Client: A lysine on one strand of my target sits between two acidic side chains of my antibody. The target is an Arc family DNA-binding protein from Periweissella beninensis: MSDEKRFLLRLSQDLYDQISELARKDHRSVNSYIVNLLAQQLPINNFEDRHIIKQIINGASLDLVNNLVYVNGIYYRFKTDNNLSIDISANYCIVATDGNLLTLQRV

The starting Fv is: VH: EVQLVQSGAEVKKPGESLRISCKGSGYDFTSSFPEWVRQMPGKGLEWMGDIYPKYGAITYSPSFQGHVTISADKSISTAYLQWSSLKASDTAMYYCARLSFAGNSPIIYWGQGTLVTVSS VL: DIVMTQTPLSLPVTPGEPASISCKSSQSLLNSNSNIQALTWYLQKPGQSPQLLIYWASNRASGVPDRFSGSGSGTDFTLKISRVEAEDVGVYYCQNAVGLPWTFGQGTKLEIK

A model of the two together, with the target as the first chain:
């Protein structure tokens, strides 16, 4: 069984149009953009933890649909060091953080 | 060939400022971690902090936070360690090291060390 | 901070004989995401900078002779030298690499007796 929950979200047309334009500029689906916004507002995603730098992440643990990774009990957003695609068979090092956004370098 | 060349030995008095350097060559400086490690006379190794120059991301060991400044100049592939006011207890050997990754493995090279002597 | 404890602190060895160094950490060095045992071993030869010997508990770094081997998991790690040679003298350090801050053991001084 998938570990995802699906539900209907109702938005004003104006809010949807704003989110849709922002998602487009960020090269994301609307769903991914919304999930990232919600993750940023949760207490576990406001955690600035410089202790996480240099941890090694298995590529298979990265949620490429929602752009999330679970590390030390916390969900973070991520991007690659050079905008390279994720190889799920590889390991990645956390080389930088900006809030709840991790930058990953392939190992 | 990867090389880390540190600035020369320093003899200083308490209260003086100092910046020491670590120049890297033969690798992508911006996508690696310059590390600073202190070794007090006759003692072991103590990690002071690092920087990832591409993003300017700096992490300090809690023991050194507020006591030193770590920085880098990407244009000349050089990392720096800096004190605004030296103390006698800062007398030590200071190593830079470089952490990078290739071939699914960490790669670590060390500079030759910079001896800093602080005495009245 | 993760405390790293090495034993013995001094290790006199007859050339050609084996040597073993223990490293214990106050917390597990297992990275649960990647399943990597993030323990590093260094050798600092007299008058020299440290050099990498073993990464991720058991992997020899490039150029390290196969007489060096690392093992262990969780909080207990061991470095072994199958036959000590004169050039192996120096101080051996284990290091936590599971997270920051990096922390080192006290060092084990290996000497030829």
């Amino acid at each position: 069984m998938s570990d995802e929950k699906r539900f209907l979200l109702r938005l004003s047309q104006d809010l949807y149009d704003q989110i849709s334009e922002l998602a487009r500029k960020d090269h994301r689906s609307v769903n991914s953009y919304i999930v990232n916004l919600l993750a940023q507002q949760l207490p576990i995603n406001n955690f600035e933890d410089r202790h996480i730098i240099k941890q090694i992440i298995n590529g298979a643990s990265l949620d490429l649909v929602n752009n999330l990774v679970y590390v030390n009990g916390i969900y973070y957003r991520f991007k690659t060091d050079n905008n390279l695609s994720i190889d799920i068979s590889a390991n990645y090092c956390i080389v930088a953080t900006d809030g709840n956004l991790l930058t990953l370098q392939r190992v | 060939e990867v090389q880390l060349v540190q600035s020369g030995a320093e003899v200083k008095k308490p209260g003086e400022s100092l910046r020491i350097s670590c120049k890297g060559s033969g690798y992508d400086f911006t996508s690696s971690f310059p590390e600073w490690v202190r070794q007090m006379p006759g003692k072991g190794l103590e990690w002071m902090g690092d920087i990832y120059p591409k993003y300017g991301a700096i992490t300090y060991s809690p023991s050194f936070q507020g006591h030193v400044t770590i920085s880098a100049d990407k244009s000349i592939s050089t990392a720096y360690l800096q004190w605004s006011s030296l103390k006698a207890s800062d007398t030590a050997m200071y190593y830079c090291a470089r952490l990078s990754f290739a071939g699914n493995s960490p790669i670590i090279y060390w500079g030759q060390g910079t001896l800093v002597t602080v005495s009245s | 901070d993760i405390v790293m404890t090495q034993t013995p602190l001094s290790l006199p060895v007859t050339p050609g004989e084996p040597a073993s160094i223990s490293c214990k950490s106050s917390q597990s060095l297992l990275n649960s995401n990647s399943n990597i045992q993030a323990l590093t071993w260094y050798l600092q030869k007299p008058g020299q900078s440290p050099q990498l010997l073993i990464y991720w508990a058991s992997n020899r770094a490039s150029g390290v002779p196969d007489r060096f081997s690392g093992s262990g998991s969780g909080t207990d790690f061991t470095l072994k030298i199958s036959r000590v040679e004169a050039e192996d003298v120096g101080v051996y350090y284990c290091q936590n690499a599971v997270g920051l801050p990096w922390t080192f053991g006290q060092g084990t001084k290996l000497e030829i007796k």

What surrounds that lysine?

Consultant: Target K54 forms salt bridges with heavy E35 and heavy D50, while nearby I53, I56, V95 and V107 offer nonpolar surface. Every structure and binding effect I describe is computed, not measured. Numbering is sequential along each chain; antibody residues are marked heavy or light, and unmarked ones are the target's.

Client: The first round is heavy Y52F+G103N. The tyrosine rests on V95 and hydrogen-bonds to Q105; the glycine has no stable contact.

Consultant: The pair is predicted to bind better and becomes the parent sequence. Phenylalanine keeps V95 without the hydrogen bond, and asparagine grazes V107. The ring may matter more than its hydroxyl, though either mutation could be responsible.

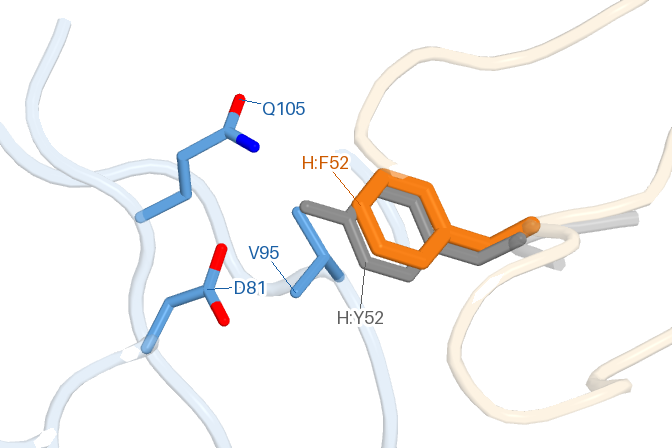
Heavy Y52F, with the old side chain gray, the new one orange, and target D81, V95 and Q105 blue. Throughout, dashed lines are the polar contacts of just the one model drawn; the text counts only contacts that most of the models share.

Client: What about light I36Y, where isoleucine lies against I56?

Consultant: It is expected to hurt. Tyrosine keeps that contact and bonds to the I56 backbone, but heavy N104 loses its backbone bond with V107. The larger ring may disturb the neighbouring loop.

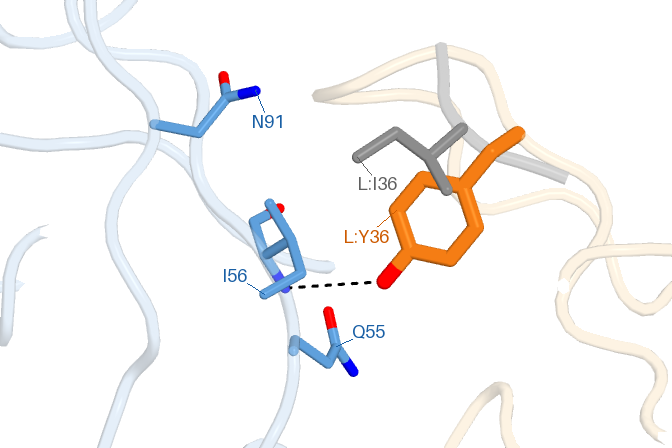
Light I36Y beside Q55, I56 and N91.

Client: And heavy F52E+S105T? The phenylalanine covers V95, and the serine brushes V107.

Consultant: That is far inferior by the score. Glutamate pairs with R50 and touches A96, threonine still brushes V107, and heavy K54 and heavy Y55 lose their bonds to D81. A charge probably makes a poor cover for V95.

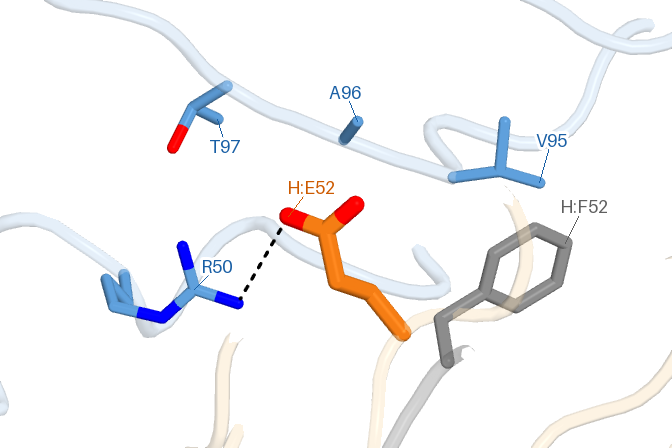
Heavy F52E near R50, V95 and A96, with the old binder laid onto the new pose.

Client: Heavy F52M+Y55W replaces that ring on V95 and a tyrosine that bonds to D81 and contacts V95, A96 and T103.

Consultant: Predicted binding is worse. Methionine hardly reaches V95, while tryptophan keeps the packing but loses the D81 bond. Either loss could contribute.

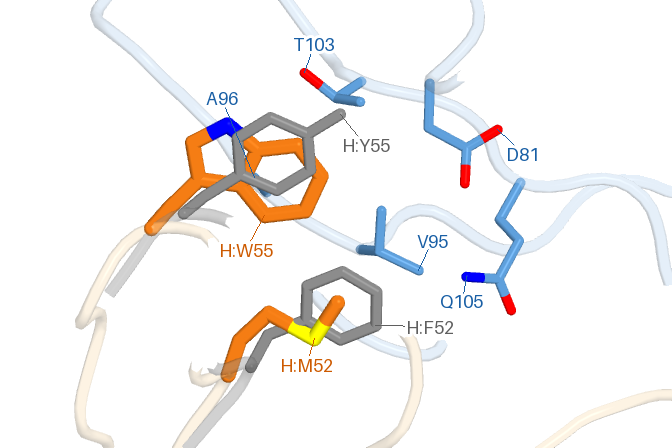
Heavy F52M+Y55W with D81, V95, A96 and T103.

Client: How does heavy T59W+F101M fare? The threonine skims R50 and I53; the phenylalanine nestles among I56, C93 and V107.

Consultant: It is predicted to bind far worse. No reliable binding pose emerges, so contacts cannot explain why.

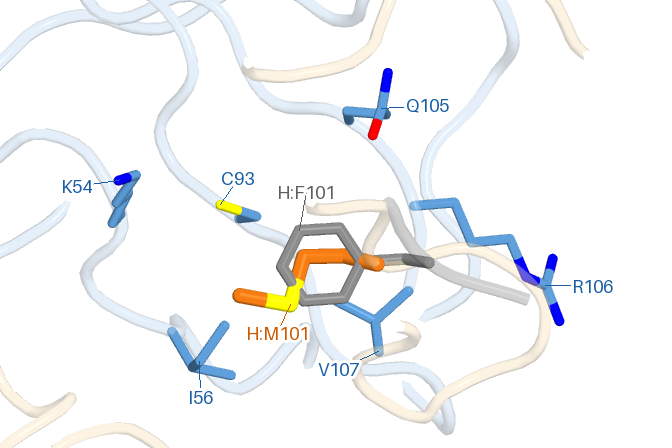
Heavy F101M laid onto the earlier pose, near I56, C93 and V107.

Client: Heavy F101Y + light W102D alters that same phenylalanine and a tryptophan lying against target K54.

Consultant: The score is about level, so the parent sequence stays. Tyrosine keeps the ring's contacts and aspartate forms a salt bridge with K54. Losses elsewhere, including the bond from light N33 to S61, may offset it.

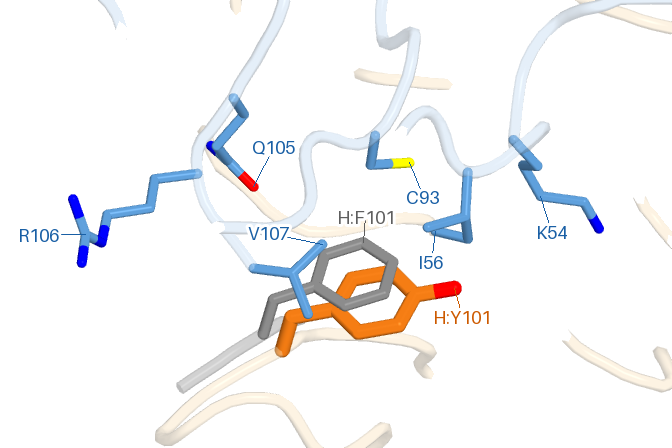
Heavy F101Y among I56, C93 and V107.

Client: What of heavy S31K+F101Y? The serine's backbone bonds to Q105, and the ring sits as before.

Consultant: This combination is expected to hurt. Both positions keep their contacts, yet heavy K54 and heavy Y55 lose their bonds to D81, which may be the cost.

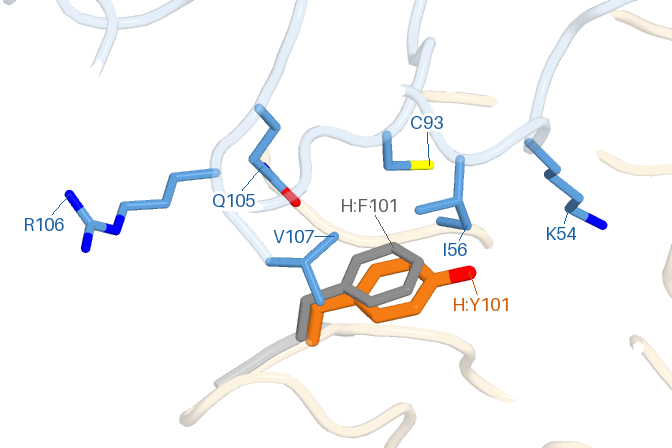
Heavy F101Y with I56, C93, Q105 and V107.

Client: Next is heavy F52I+N104F + light S34G. The phenylalanine meets V95, the asparagine bonds to N91 and V107, and the serine bonds to the I56 backbone.

Consultant: By the score, it is far inferior. Isoleucine retains V95, but the new phenylalanine only grazes R106 and V107, and glycine lets go of I56. The missing hydrogen bonds are plausible culprits.

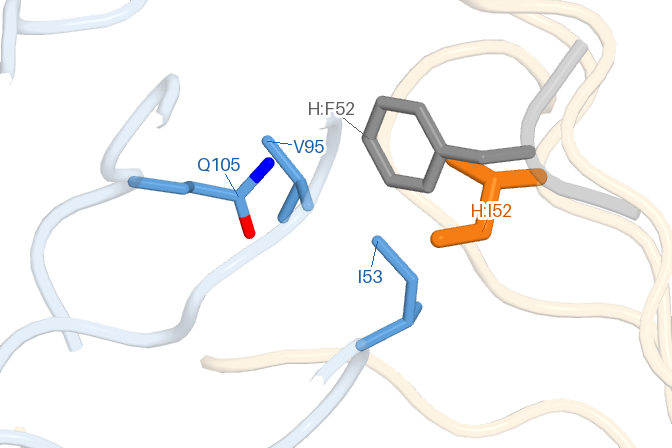
Heavy F52I near I53, V95 and Q105.

Client: Light N33G removes a side chain that touches I57 and bonds to S61 and the N58 backbone.

Consultant: Predicted binding is about the same, and the mutation is not kept. Glycine bonds backbone to backbone with N58, and light S34 picks up I57, perhaps compensating.

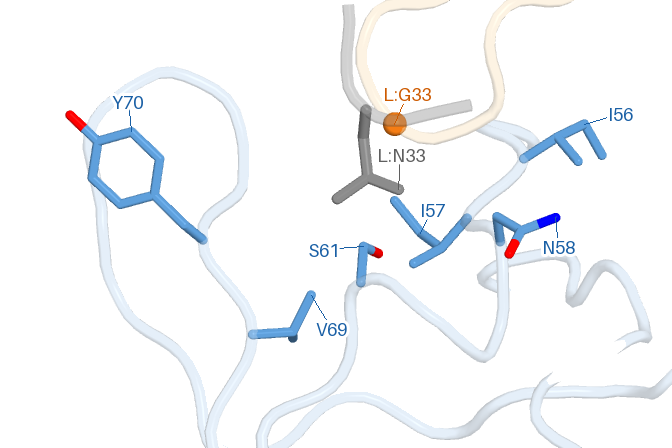
Light N33G beside I57, N58 and S61.

Client: And light W102E alone, replacing the tryptophan against target K54?

Consultant: It is predicted to bind better and joins the parent sequence. Glutamate forms a salt bridge with K54 and both touches and hydrogen-bonds to H51. Its extra length over aspartate probably lets it serve both partners.

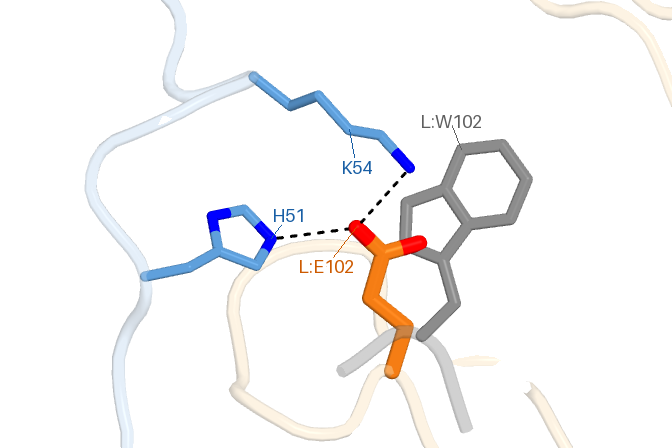
Light W102E with H51 and K54.

Client: In heavy F52L+L99F, the phenylalanine starts on V95 and the leucine scarcely reaches target K54.

Consultant: Expect it to hurt badly. The new leucine keeps V95 and the new ring meets K54, but heavy F33 loses C93 and heavy A57 loses A96. Reshaping these positions may unseat their neighbours.

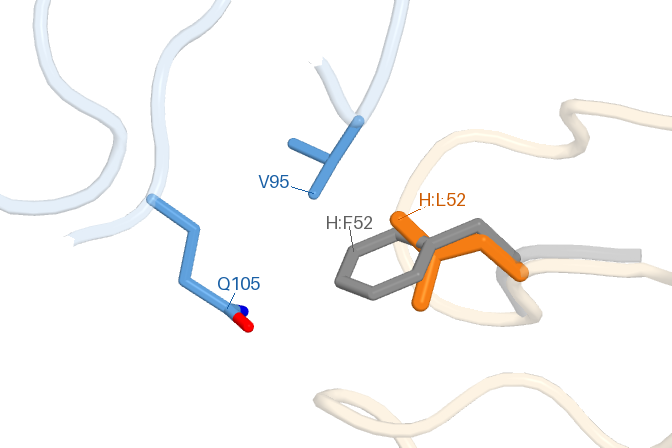
Heavy F52L beside V95 and Q105.

Client: What about heavy D50P+F52V + light I36L? Those residues supply a salt bridge to target K54 and packing against V95 and I56, respectively.

Consultant: The variant is predicted to bind far worse. Each replacement touches the same partner, but the salt bridge is gone and the antibody shifts. Proline cannot balance the lysine's charge, which likely contributes.

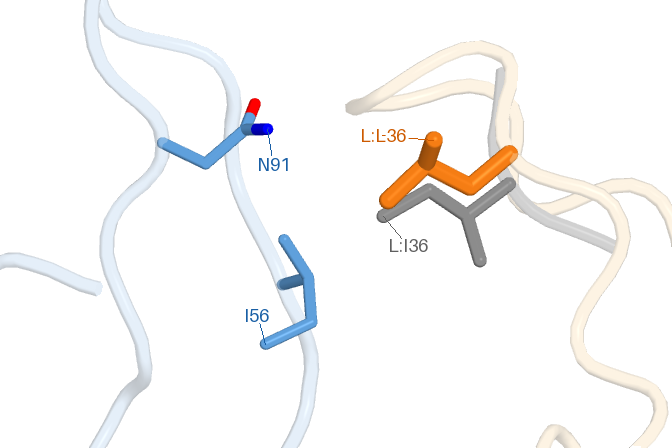
Light I36L near I56 and N91.

Client: Then heavy F52W+N104V + light L100I? The heavy positions hold V95, N91 and V107; the leucine contacts R50 and H51 and shares a backbone bond with D49.

Consultant: It comes out far inferior by the score. The complex has no dependable arrangement, leaving the cause unresolved.

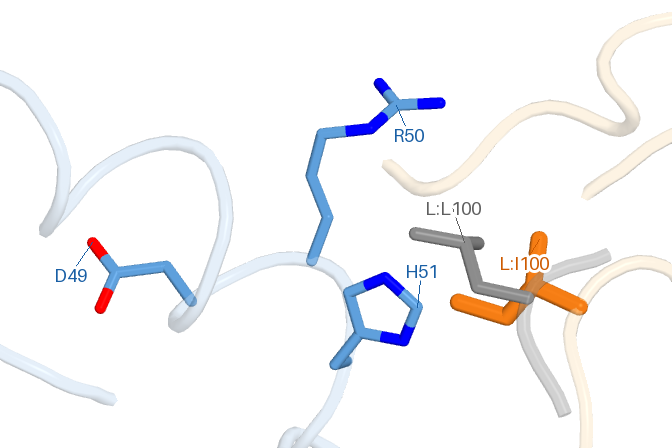
Light L100I with D49, R50 and H51.

Client: Heavy F33P + light V98A changes a ring spanning target I53, K54, C93 and V95, and a valine against R50.

Consultant: That is expected to hurt greatly. Proline only grazes K54, alanine skims H51 and Q55, and the pose moves. The smaller side chains probably leave too much surface uncovered.

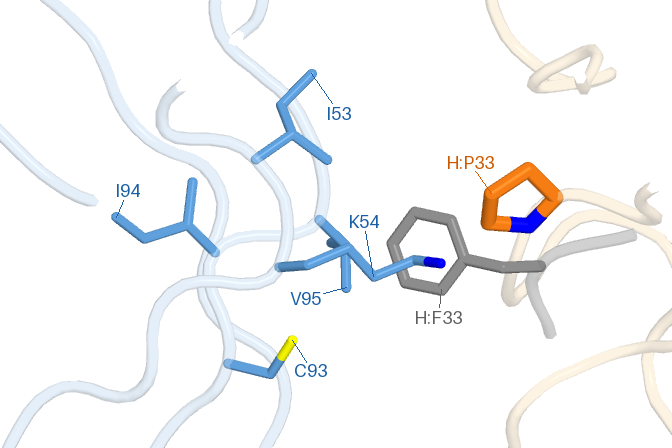
Heavy F33P among I53, K54, C93 and V95.

Client: And light Q27D, where glutamine hydrogen-bonds to D49?

Consultant: No real change is predicted, so the parent sequence stands. Aspartate pairs with R50 instead, apparently an even trade.

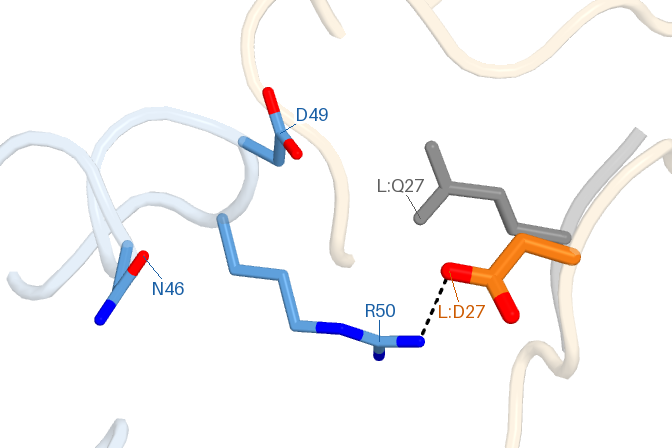
Light Q27D near D49 and R50.

Client: In heavy S31N+K54N + light S28T, the heavy residues lightly touch Q105 and D81, and the light serine's backbone bonds to R50.

Consultant: The result is inferior by the score. Heavy N31 bonds to Q105, heavy N54 still only brushes D81, and threonine makes no lasting contact. Losing the R50 bond or the positive charge near D81 may outweigh the gain.

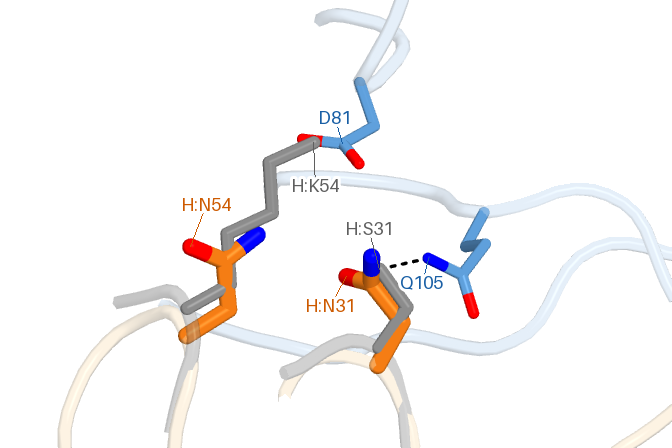
Heavy S31N+K54N with D81 and Q105.

Client: How about heavy P34T+A57T+F101Y? The proline has no stable contact, the alanine touches A96, and the phenylalanine meets I56, C93 and V107.

Consultant: This is superior by the score and becomes the parent sequence. Heavy T57 rests on I53 and bonds to the V95 backbone, heavy T34 stays off the target, and tyrosine preserves the packing. Heavy K54 and heavy Y55 gain bonds to N82 and D81. A better-seated heavy CDR2 loop is a plausible reason, though no mutation is isolated.

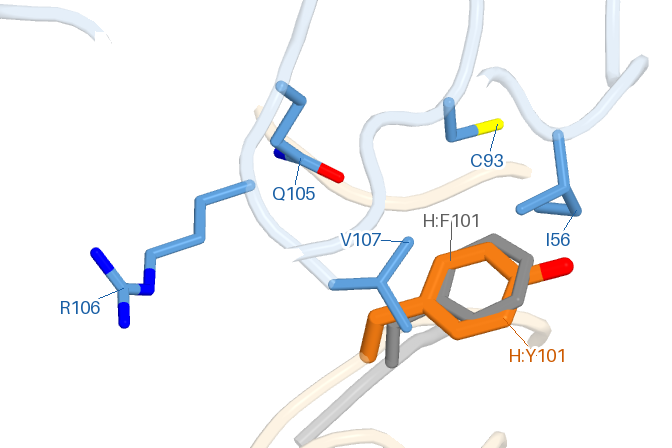
Heavy F101Y beside I56, C93 and V107.

Client: What does light L100I do alone, with the leucine now against H51?

Consultant: It is expected to make little difference and is not kept. Isoleucine also rests on H51, so either shape seems acceptable.

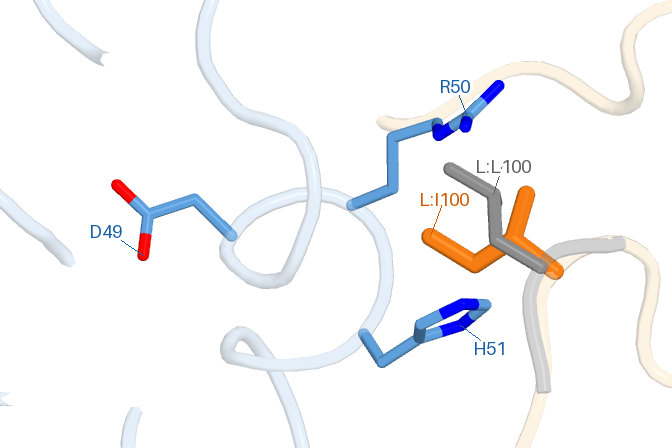
Light L100I near D49, R50 and H51.

Client: Which design is best overall?

Consultant: The one carrying heavy P34T+Y52F+A57T+F101Y+G103N + light W102E. It is predicted to bind far better than the start, with a confidently modelled interface: VH: EVQLVQSGAEVKKPGESLRISCKGSGYDFTSSFTEWVRQMPGKGLEWMGDIFPKYGTITYSPSFQGHVTISADKSISTAYLQWSSLKASDTAMYYCARLSYANNSPIIYWGQGTLVTVSS VL: DIVMTQTPLSLPVTPGEPASISCKSSQSLLNSNSNIQALTWYLQKPGQSPQLLIYWASNRASGVPDRFSGSGSGTDFTLKISRVEAEDVGVYYCQNAVGLPETFGQGTKLEIK

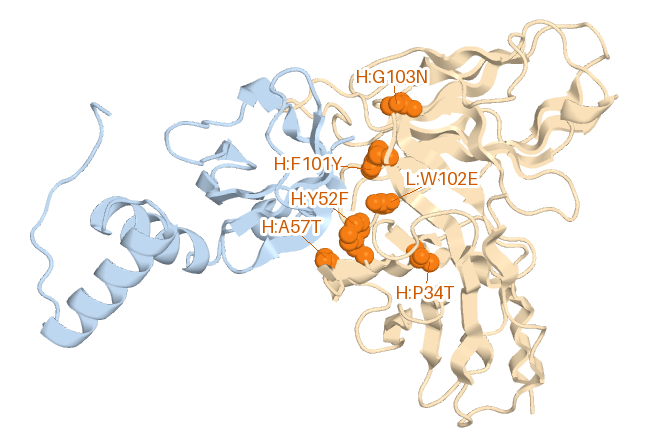
The final complex, with the target pale blue, the binder pale orange and side chains that differ from the start as orange spheres.

Client: So what does this target want from a binder?

Consultant: The predictions favor acids around target K54: heavy E35, heavy D50 and light E102, the last also reaching H51 and giving the only gain traced to a single mutation. They favor aromatic rings over the nonpolar strands, with heavy F33 across I53, C93 and V95, heavy F52 on V95, and phenylalanine or tyrosine at heavy 101 against I56 and V107.

Around that core, they favor polar partners: heavy K54 and heavy Y55 for D81, heavy T57 for the V95 backbone, heavy N104 for N91 and V107, and light S34 for the I56 backbone. Light 27, 33 and 100 each tolerate a substitution.

They disfavor tyrosine at light 36 and variants that remove the core rings, a salt bridge to target K54 or the bonds of heavy N104. Every replacement of heavy F52 fares worse too, although those removals and replacements always come with other mutations, so individual blame is uncertain.